# An antibody Fv against a DUF1127 domain-containing protein

The surface this antibody covers on its target, a DUF1127 domain-containing protein, is made of short helical stretches and the loops that join them. It offers a cluster of acidic side chains, exposed arginines, and a turn of mostly small residues whose backbone is open to hydrogen bonding.

Target sequence: MAFTTGTSTAPSLLERLVAFKNDLAERHAKNRVYRETLDELQALSGRELADLGMSRGNLKSVAYEAAYGK

Starting Fv: VH: EVQLVESGGGLVQPGGSLRLSCAASGFTFDDYHMNWVRQAPGKGLEWVSYISKKGRRIYYADSVKGRFTISRDNAKNSLYLQMNSLRAEDTAVYYCARLDIWGVSPDSGNPDYYWGQGTLVTVSS VL: DIVMTQSPLSLPVTPGEPASISCRSSQSIVDSNGNNYLDWYLQKPGQSPQLLIYLASNRASGVPDRFSGSGSGTDFTLKISRVEAEDVGVYYCMQSWDLITFGQGTRLEIK

In silico complex, binder last:
Amino acid sequence: MAFTTGTSTAPSLLERLVAFKNDLAERHAKNRVYRETLDELQALSGRELADLGMSRGNLKSVAYEAAYGK
Amino acid sequence: EVQLVESGGGLVQPGGSLRLSCAASGFTFDDYHMNWVRQAPGKGLEWVSYISKKGRRIYYADSVKGRFTISRDNAKNSLYLQMNSLRAEDTAVYYCARLDIWGVSPDSGNPDYYWGQGTLVTVSS
Amino acid sequence: DIVMTQSPLSLPVTPGEPASISCRSSQSIVDSNGNNYLDWYLQKPGQSPQLLIYLASNRASGVPDRFSGSGSGTDFTLKISRVEAEDVGVYYCMQSWDLITFGQGTRLEIK
């Protein structure tokens, strides 16, 4: 056996797997927000984007910040 | 190769209706905004309508608002134009067009434009 | 409601000579990054329109370098340095800043 017997305060294997699954789900949700935001911005006209203080060349950056934060 | 094929044109009386279809192939249809553009015989181009790639944003030219309805079925790679209350001045060749109408922005990549061959709508008594 | 005005509407040209077409918009069509939402199309006889120039000055793929576009804001120009017989057709400018509108068209003919 690789381990000595004893109680550890480190997360169990199950707890680490659950944390990984939750982190993956959160990243998927943020990527969905990114894609949906970008789709909506790309549908707007140049005039509409200007009214929002944006240009078409900045839309990916804007969508990324909306999904993932600053 | 990209192809856009319009159908549904024909002769119709004033006040009548027609439904135009456009079958798209050779590209991922739901990645692109789509347009209808028309050209009356011997006249210039006139934009008719726009629909965004997911179908949530729709615009019409003032000359057709309230009479025409653009739609798309992304599962069938098809664009539609329902034309009601037709008038003589609606007589034109109708083009289905994939326009990169906002030019080559960094978000849209290099410009790709494609027009179908058009379908003739004749509104006449 | 952006109106696009082309001039001239008819342009007879001797082969090998330059040609110039003007397009003016009723409102500015440039964004804060300097992008001008102005495209040029050529419709050859019996054909669907084809893109020549996008964003005022960029040649579309396969367009000969005798075609060039310039201008900003409201005033735009398409130039053909040496007109060839295959250049015959109707030229349209198109704005896509607010909805879409086309100019009236310029018919280029060989005289």

All structures and binding effects described here are computed, and none of these antibodies has been made or assayed. Antibody residues carry the prefix HC (heavy chain) or LC (light chain), and residues without either prefix belong to the target. Numbering runs sequentially along each chain.

In the starting model, CDR-H2 meets the acidic cluster, with salt bridges from HC K53 to target D39, HC R56 to E40 and HC R57 to E48. HC W102 lies against target L44, S45 and R56. LC W97 pairs its backbone with that of target G46 and R47, while LC D98 forms a salt bridge with R47. Each variant is built on and compared with the template, meaning the best design so far.

## CDR-H2 and the rim of the interface

The first variant combines HC R57K with LC N33D and is predicted to bind more tightly. The lysine, like the arginine, rests on target A43 and L44 and pairs with E48, and the aspartate keeps the asparagine's hydrogen bond to S55. These unchanged contacts do not explain the gain. Extra negative charge near target R56 may help, but neither mutation can be credited separately. Both enter the template.

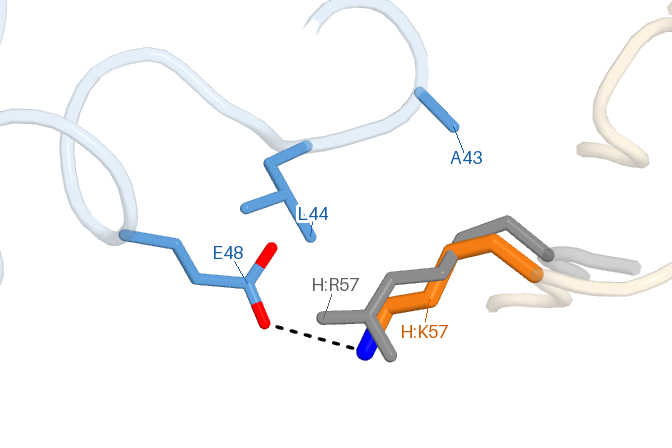
HC R57K beside target A43, L44 and E48, with the old side chain in gray, the new one in orange and target residues in blue. In every panel, a dashed line is a polar contact in that particular model; the text goes by what most predictions agree on, which may be fewer bonds.

HC D107Y, in CDR-H3, leaves predicted affinity about where it was. The aspartate has no lasting contact with the target, and the tyrosine only grazes G57, apparently burying too little of its ring to matter. The template is kept.

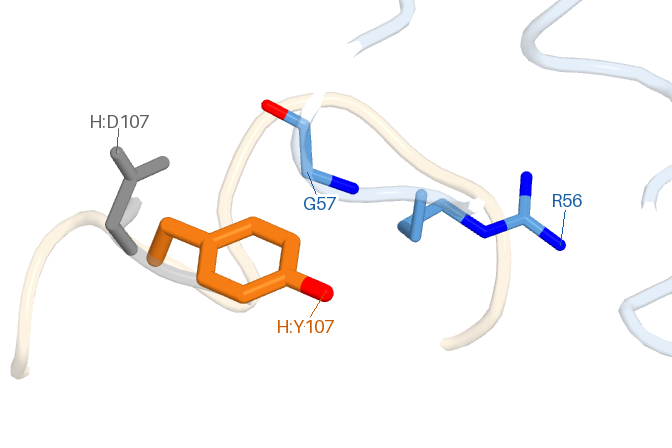
HC D107Y with target R56 and G57.

With LC D31N, in CDR-L1, predicted affinity falls. The aspartate holds no stable contact in the template, and the asparagine merely brushes target G46, S55 and R56. Elsewhere, HC Y59 gains a hydrogen bond to the S45 backbone, but HC H33 and HC K53 lose theirs to Q42, as does LC D33 to S55. Removing a peripheral charge seems to disturb polar contacts some distance away, and the mutation is dropped.

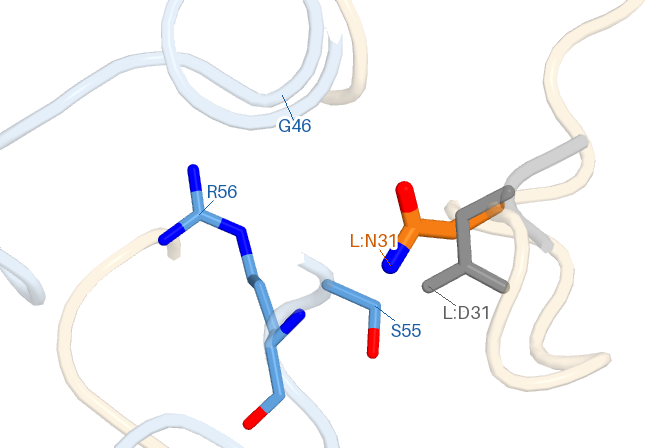
LC D31N with target G46, S55 and R56.

The CDR-H2 variant HC K54Y is predicted to bind more weakly. Either side chain lies against target D39, but tyrosine offers that acid no positive charge, a plausible cost. The hydrogen bonds from HC K53 to Q42 and from the HC W102 backbone to target R56 also disappear, although HC Y59 gains one to the S45 backbone. The lysine stays.

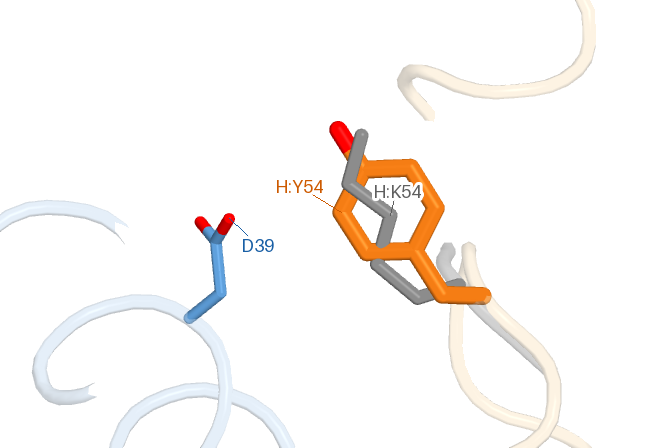
HC K54Y next to target D39.

## The central loops and their neighbours

When HC W102V and LC W97Y are made together, predicted affinity falls sharply. In the template these tryptophans, from CDR-H3 and CDR-L3, between them cover the target from L44 to R47, along with A50 and R56. The variant cannot be placed reliably on the target, so its contacts are unknown. Broad indole rings probably cover this turn better than smaller side chains do, though the loss cannot be divided between the mutations. Neither is kept.

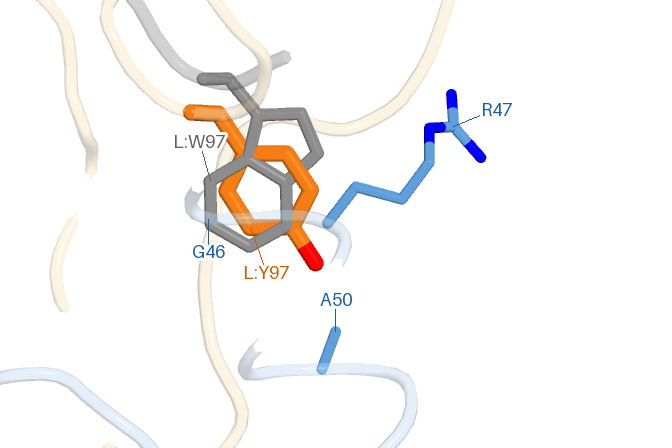
LC W97Y with target G46, R47 and A50.

Pairing HC P106V with LC I29V makes no appreciable difference to predicted binding. HC V106 reaches target R56, where the proline had no persistent contact, while LC position 29 engages the target in neither form. The added contact brings no evident net benefit, and the template stands.

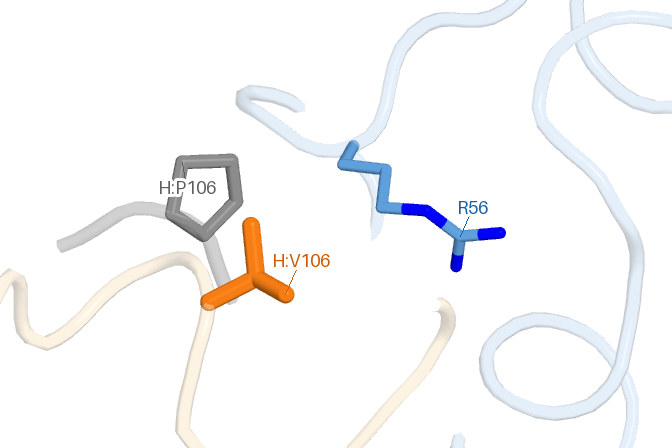
HC P106V beside target R56.

HC P106D is also predicted to bind about as tightly as the template. Neither proline nor aspartate settles against the target, which suggests that this position tolerates quite different side chains in the present loop. The mutation is not adopted.

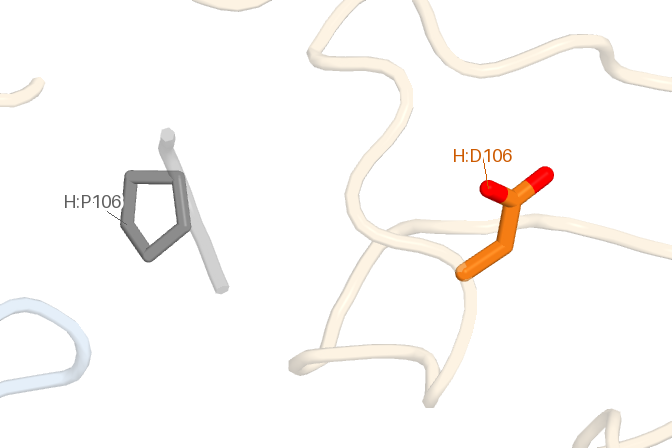
HC P106D, with the old binder laid onto the new pose and no target residue near enough to draw.

A variant carrying HC W102I and LC S32R is predicted to bind more weakly. It gives up the ring that lies on target L44, S45 and R56, and replaces a serine that only skims S55. No dependable binding arrangement emerges for it. Isoleucine, like valine earlier, may be too small for the tryptophan's place, but a new arginine near the target's basic loop could also be responsible. Both are discarded.

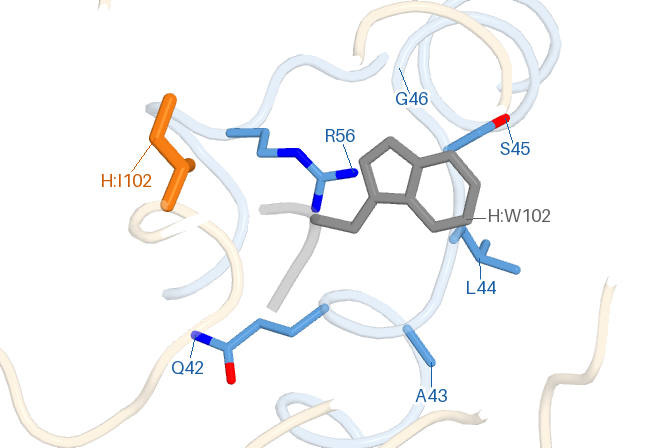
HC W102I, with the variant laid onto the earlier design's pose, among target Q42, A43, L44, S45, G46 and R56.

HC G103R together with the reversion LC D33N leaves predicted affinity essentially level. The glycine lightly touches target Q42 and R56, whereas the arginine finds no regular partner. LC N33 lies on G57 and bonds to its backbone, in place of the aspartate's bond to S55. HC Y59 gains contact with S45 and HC V104 with K60, while HC S52 leaves A43 and the hydrogen bonds from HC H33 and HC K53 to Q42 are lost. Gains and losses appear to cancel, and the template is unchanged.

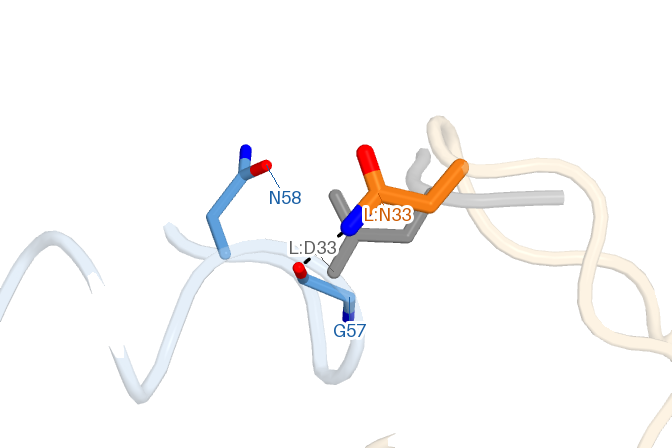
LC D33N near target G57 and N58, with the old binder laid onto the new pose.

Combining HC Y59S, LC Y37R and LC W97S produces a large fall in predicted affinity. In the template, HC Y59 hydrogen-bonds to target E48, LC Y37 brushes R56, and LC W97 covers G46, R47 and A50. The variant's placement is too uncertain to describe new contacts. Lost aromatic surface and a positive charge near target R56 are both plausible causes, and none of the mutations is retained.

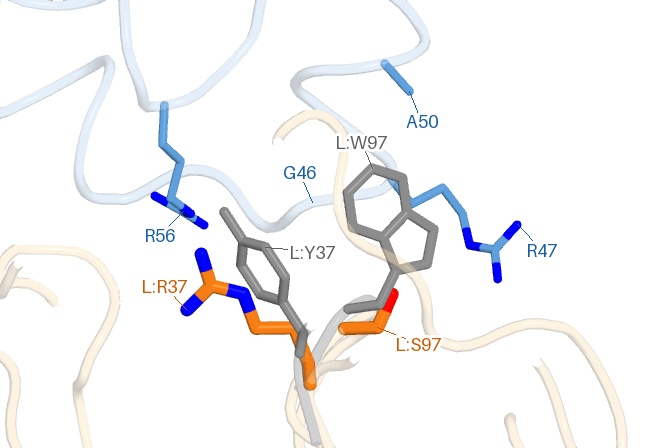
LC W97S and LC Y37R with target G46, R47, A50 and R56.

The CDR-H3 variant with HC G103L, HC P106V and HC D107Y is predicted to bind more tightly. HC L103 now rests against target Q42, which glycine scarcely reached, and HC Y107 lies on R56, where aspartate had no stable contact. HC V106, like the proline, has no steady partner. Larger, less polar side chains can cover the long stems of glutamine and arginine, which may explain the gain. HC D107Y was neutral alone and HC P106V was neutral in a pair, so the benefit could come from the leucine or from the combination. All three join the template.

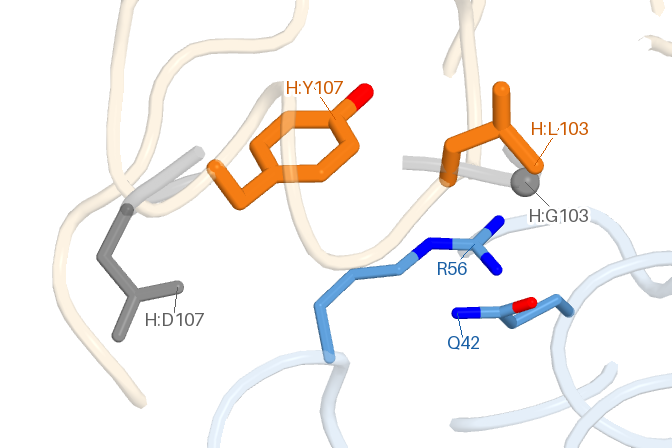
HC G103L and HC D107Y with target Q42 and R56.

## Around target R47 and G57

With HC Y50H and LC D98Y, predicted affinity hardly moves. The histidine loses the tyrosine's hydrogen bond to the target A43 backbone. LC Y98 gives up the salt bridge to R47 but lies against both R47 and E48. HC H33 also slips off A43, and HC K57 off L44. The new aromatic contact may offset these losses, but the template remains as it is.

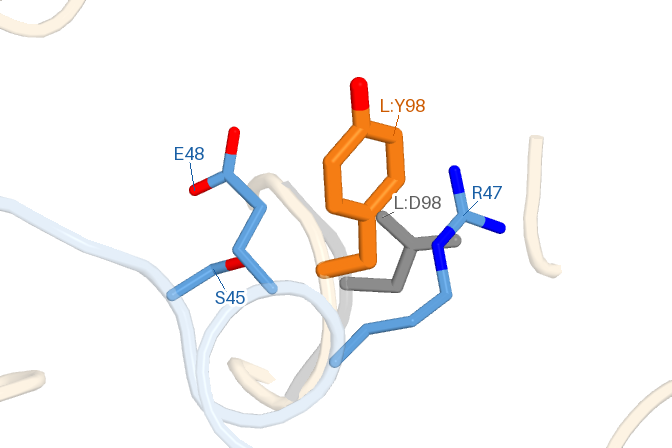
LC D98Y with target S45, R47 and E48.

Predicted affinity rises with LC N35Y, in CDR-L1. The asparagine makes no sustained contact, whereas the tyrosine lies on target G57. Glycine leaves its backbone exposed, so a flat ring probably suits this spot. The surroundings adjust too: HC Y59 settles on S45 and bonds to its backbone, and HC V104 reaches L38. In exchange, HC L103 leaves Q42, LC W97 leaves A50, and LC D33 loses its bond to S55. The mutation is carried forward.

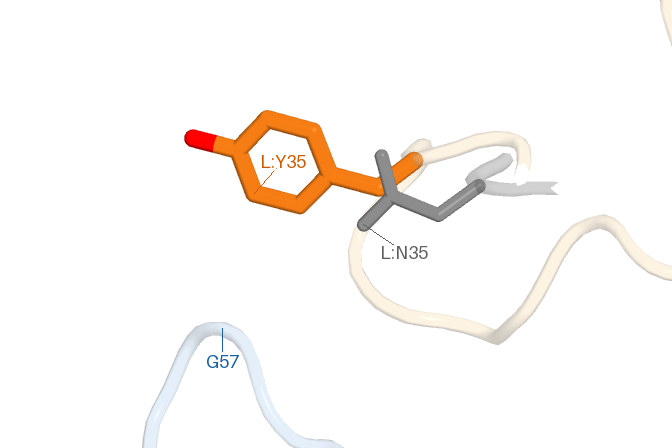
LC N35Y beside target G57.

LC D98Y, made alone on this template, is predicted to bind far more weakly. The tyrosine still touches target R47, but the salt bridge is gone and the antibody shifts on the target. LC Q27 loses its hydrogen bond to R47, HC Y59 its packing against S45, and HC V104 its contact with L38. The same mutation was tolerated alongside HC Y50H before LC N35Y was present, so the value of this charge pair seems to depend on the rest of the interface. The aspartate is retained.

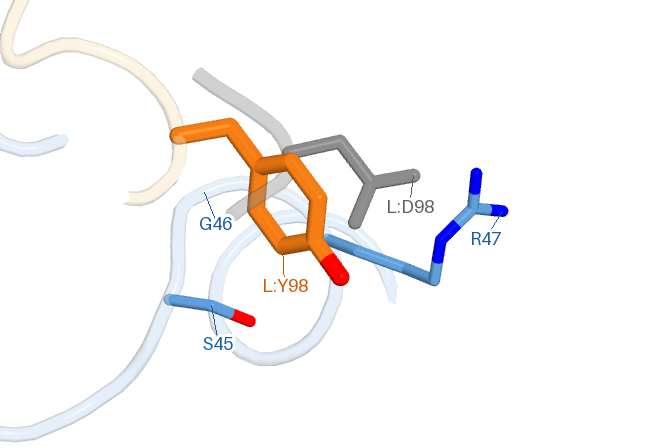
LC D98Y with target S45, G46 and R47.

## The target's R56 loop and D39 helix

HC S105V, in CDR-H3, raises predicted affinity. The serine has no consistent contact, while the valine sits against target R56. Its neighbours engage as well, HC V106 with L38 and R56, and HC Y107 with L38. Backbone hydrogen bonds from HC W102 to R56 and from HC V104 to Q42 are lost, as is the contact of HC V104 with L38. The loop appears to profit from trading these for broader nonpolar packing, and the valine becomes part of the template.

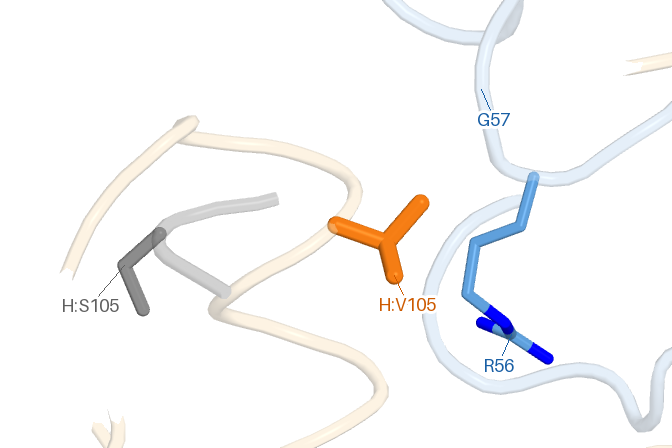
HC S105V near target R56 and G57, with the old binder laid onto the new pose.

The LC D31H variant is predicted to bind more weakly. The aspartate only skirts target G46, M54, S55 and R56, whereas the histidine presses against G46 and S55 and bonds to the G46 backbone. These closer contacts do not account for the result. Both asparagine and histidine remove a negative charge here, so the aspartate may act through longer-range attraction to target R56. It stays in the template.

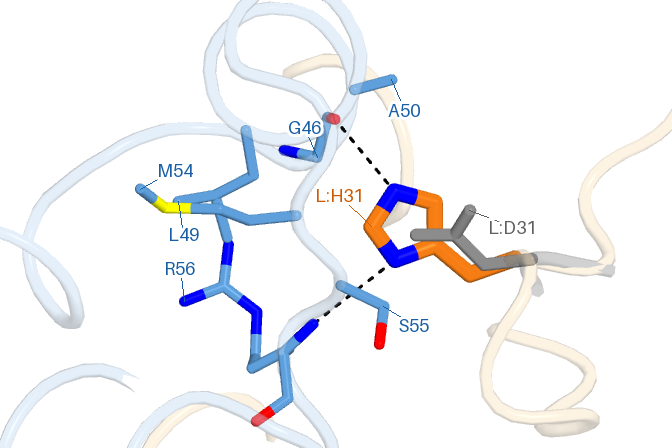
LC D31H among target G46, L49, A50, M54, S55 and R56.

HC K53R, in CDR-H2, leaves predicted binding much the same. Arginine preserves the salt bridge to target D39 without the lysine's close packing, and HC K54 now lies against D39 and pairs with it too. HC H33 gains a hydrogen bond to Q42 as HC Y107 loses one, and HC S52 leaves A43. Either positive side chain seems adequate, and the lysine is kept.

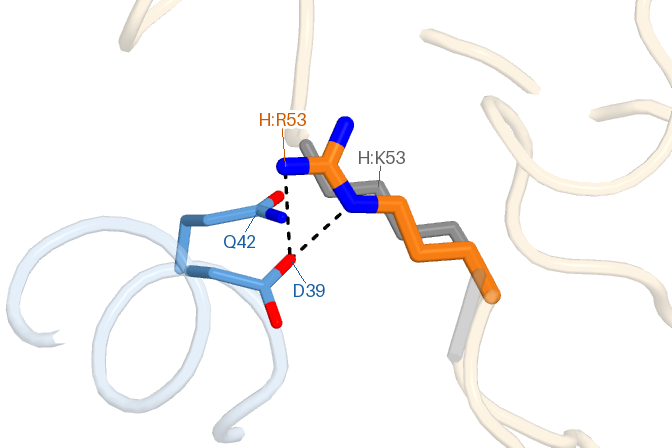
HC K53R with target D39 and Q42.

## The interface as a whole

The best design is the template that took in HC S105V. It also carries HC R57K, HC G103L, HC P106V, HC D107Y, LC N33D and LC N35Y. It is predicted to bind far more tightly than the starting Fv, although confidence in its modelled interface is only moderate.

Final Fv: VH: EVQLVESGGGLVQPGGSLRLSCAASGFTFDDYHMNWVRQAPGKGLEWVSYISKKGRKIYYADSVKGRFTISRDNAKNSLYLQMNSLRAEDTAVYYCARLDIWLVVVYSGNPDYYWGQGTLVTVSS VL: DIVMTQSPLSLPVTPGEPASISCRSSQSIVDSDGYNYLDWYLQKPGQSPQLLIYLASNRASGVPDRFSGSGSGTDFTLKISRVEAEDVGVYYCMQSWDLITFGQGTRLEIK

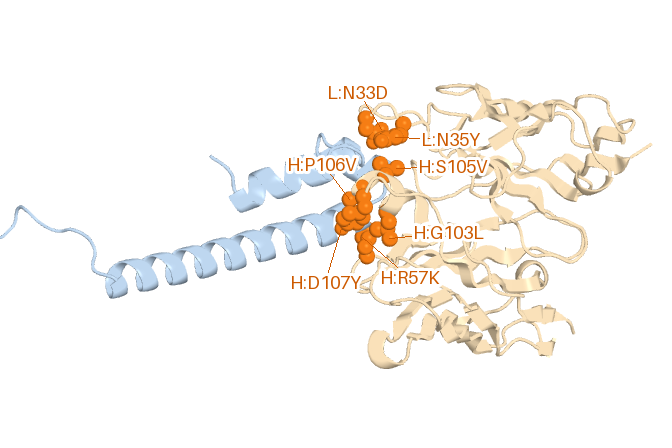
The whole final complex, with the target in pale blue, the binder in pale orange and side chains that differ from the start as orange spheres.

The predictions favor large aromatic side chains over the target's L44 to R47 turn, supplied by HC W102 and LC W97 with HC Y59 alongside, although these were only ever replaced in combination with other mutations. Around this center they favor complementary charge: basic residues at HC 53, HC 54, HC 56 and HC 57 toward target D39, E40 and E48, and aspartates at LC 98 opposite R47 and at LC 31 near the R56 loop. They also favor tyrosine at LC 35 near target G57, and a largely nonpolar CDR-H3 in which HC V105, HC V106 and HC Y107 together cover L38, Q42, R56 and K60.

The changes to avoid, by these predictions, are shrinking the central tryptophans and removing the charge at HC 54, LC 31 or LC 98, even when the replacement touches just as much of the target.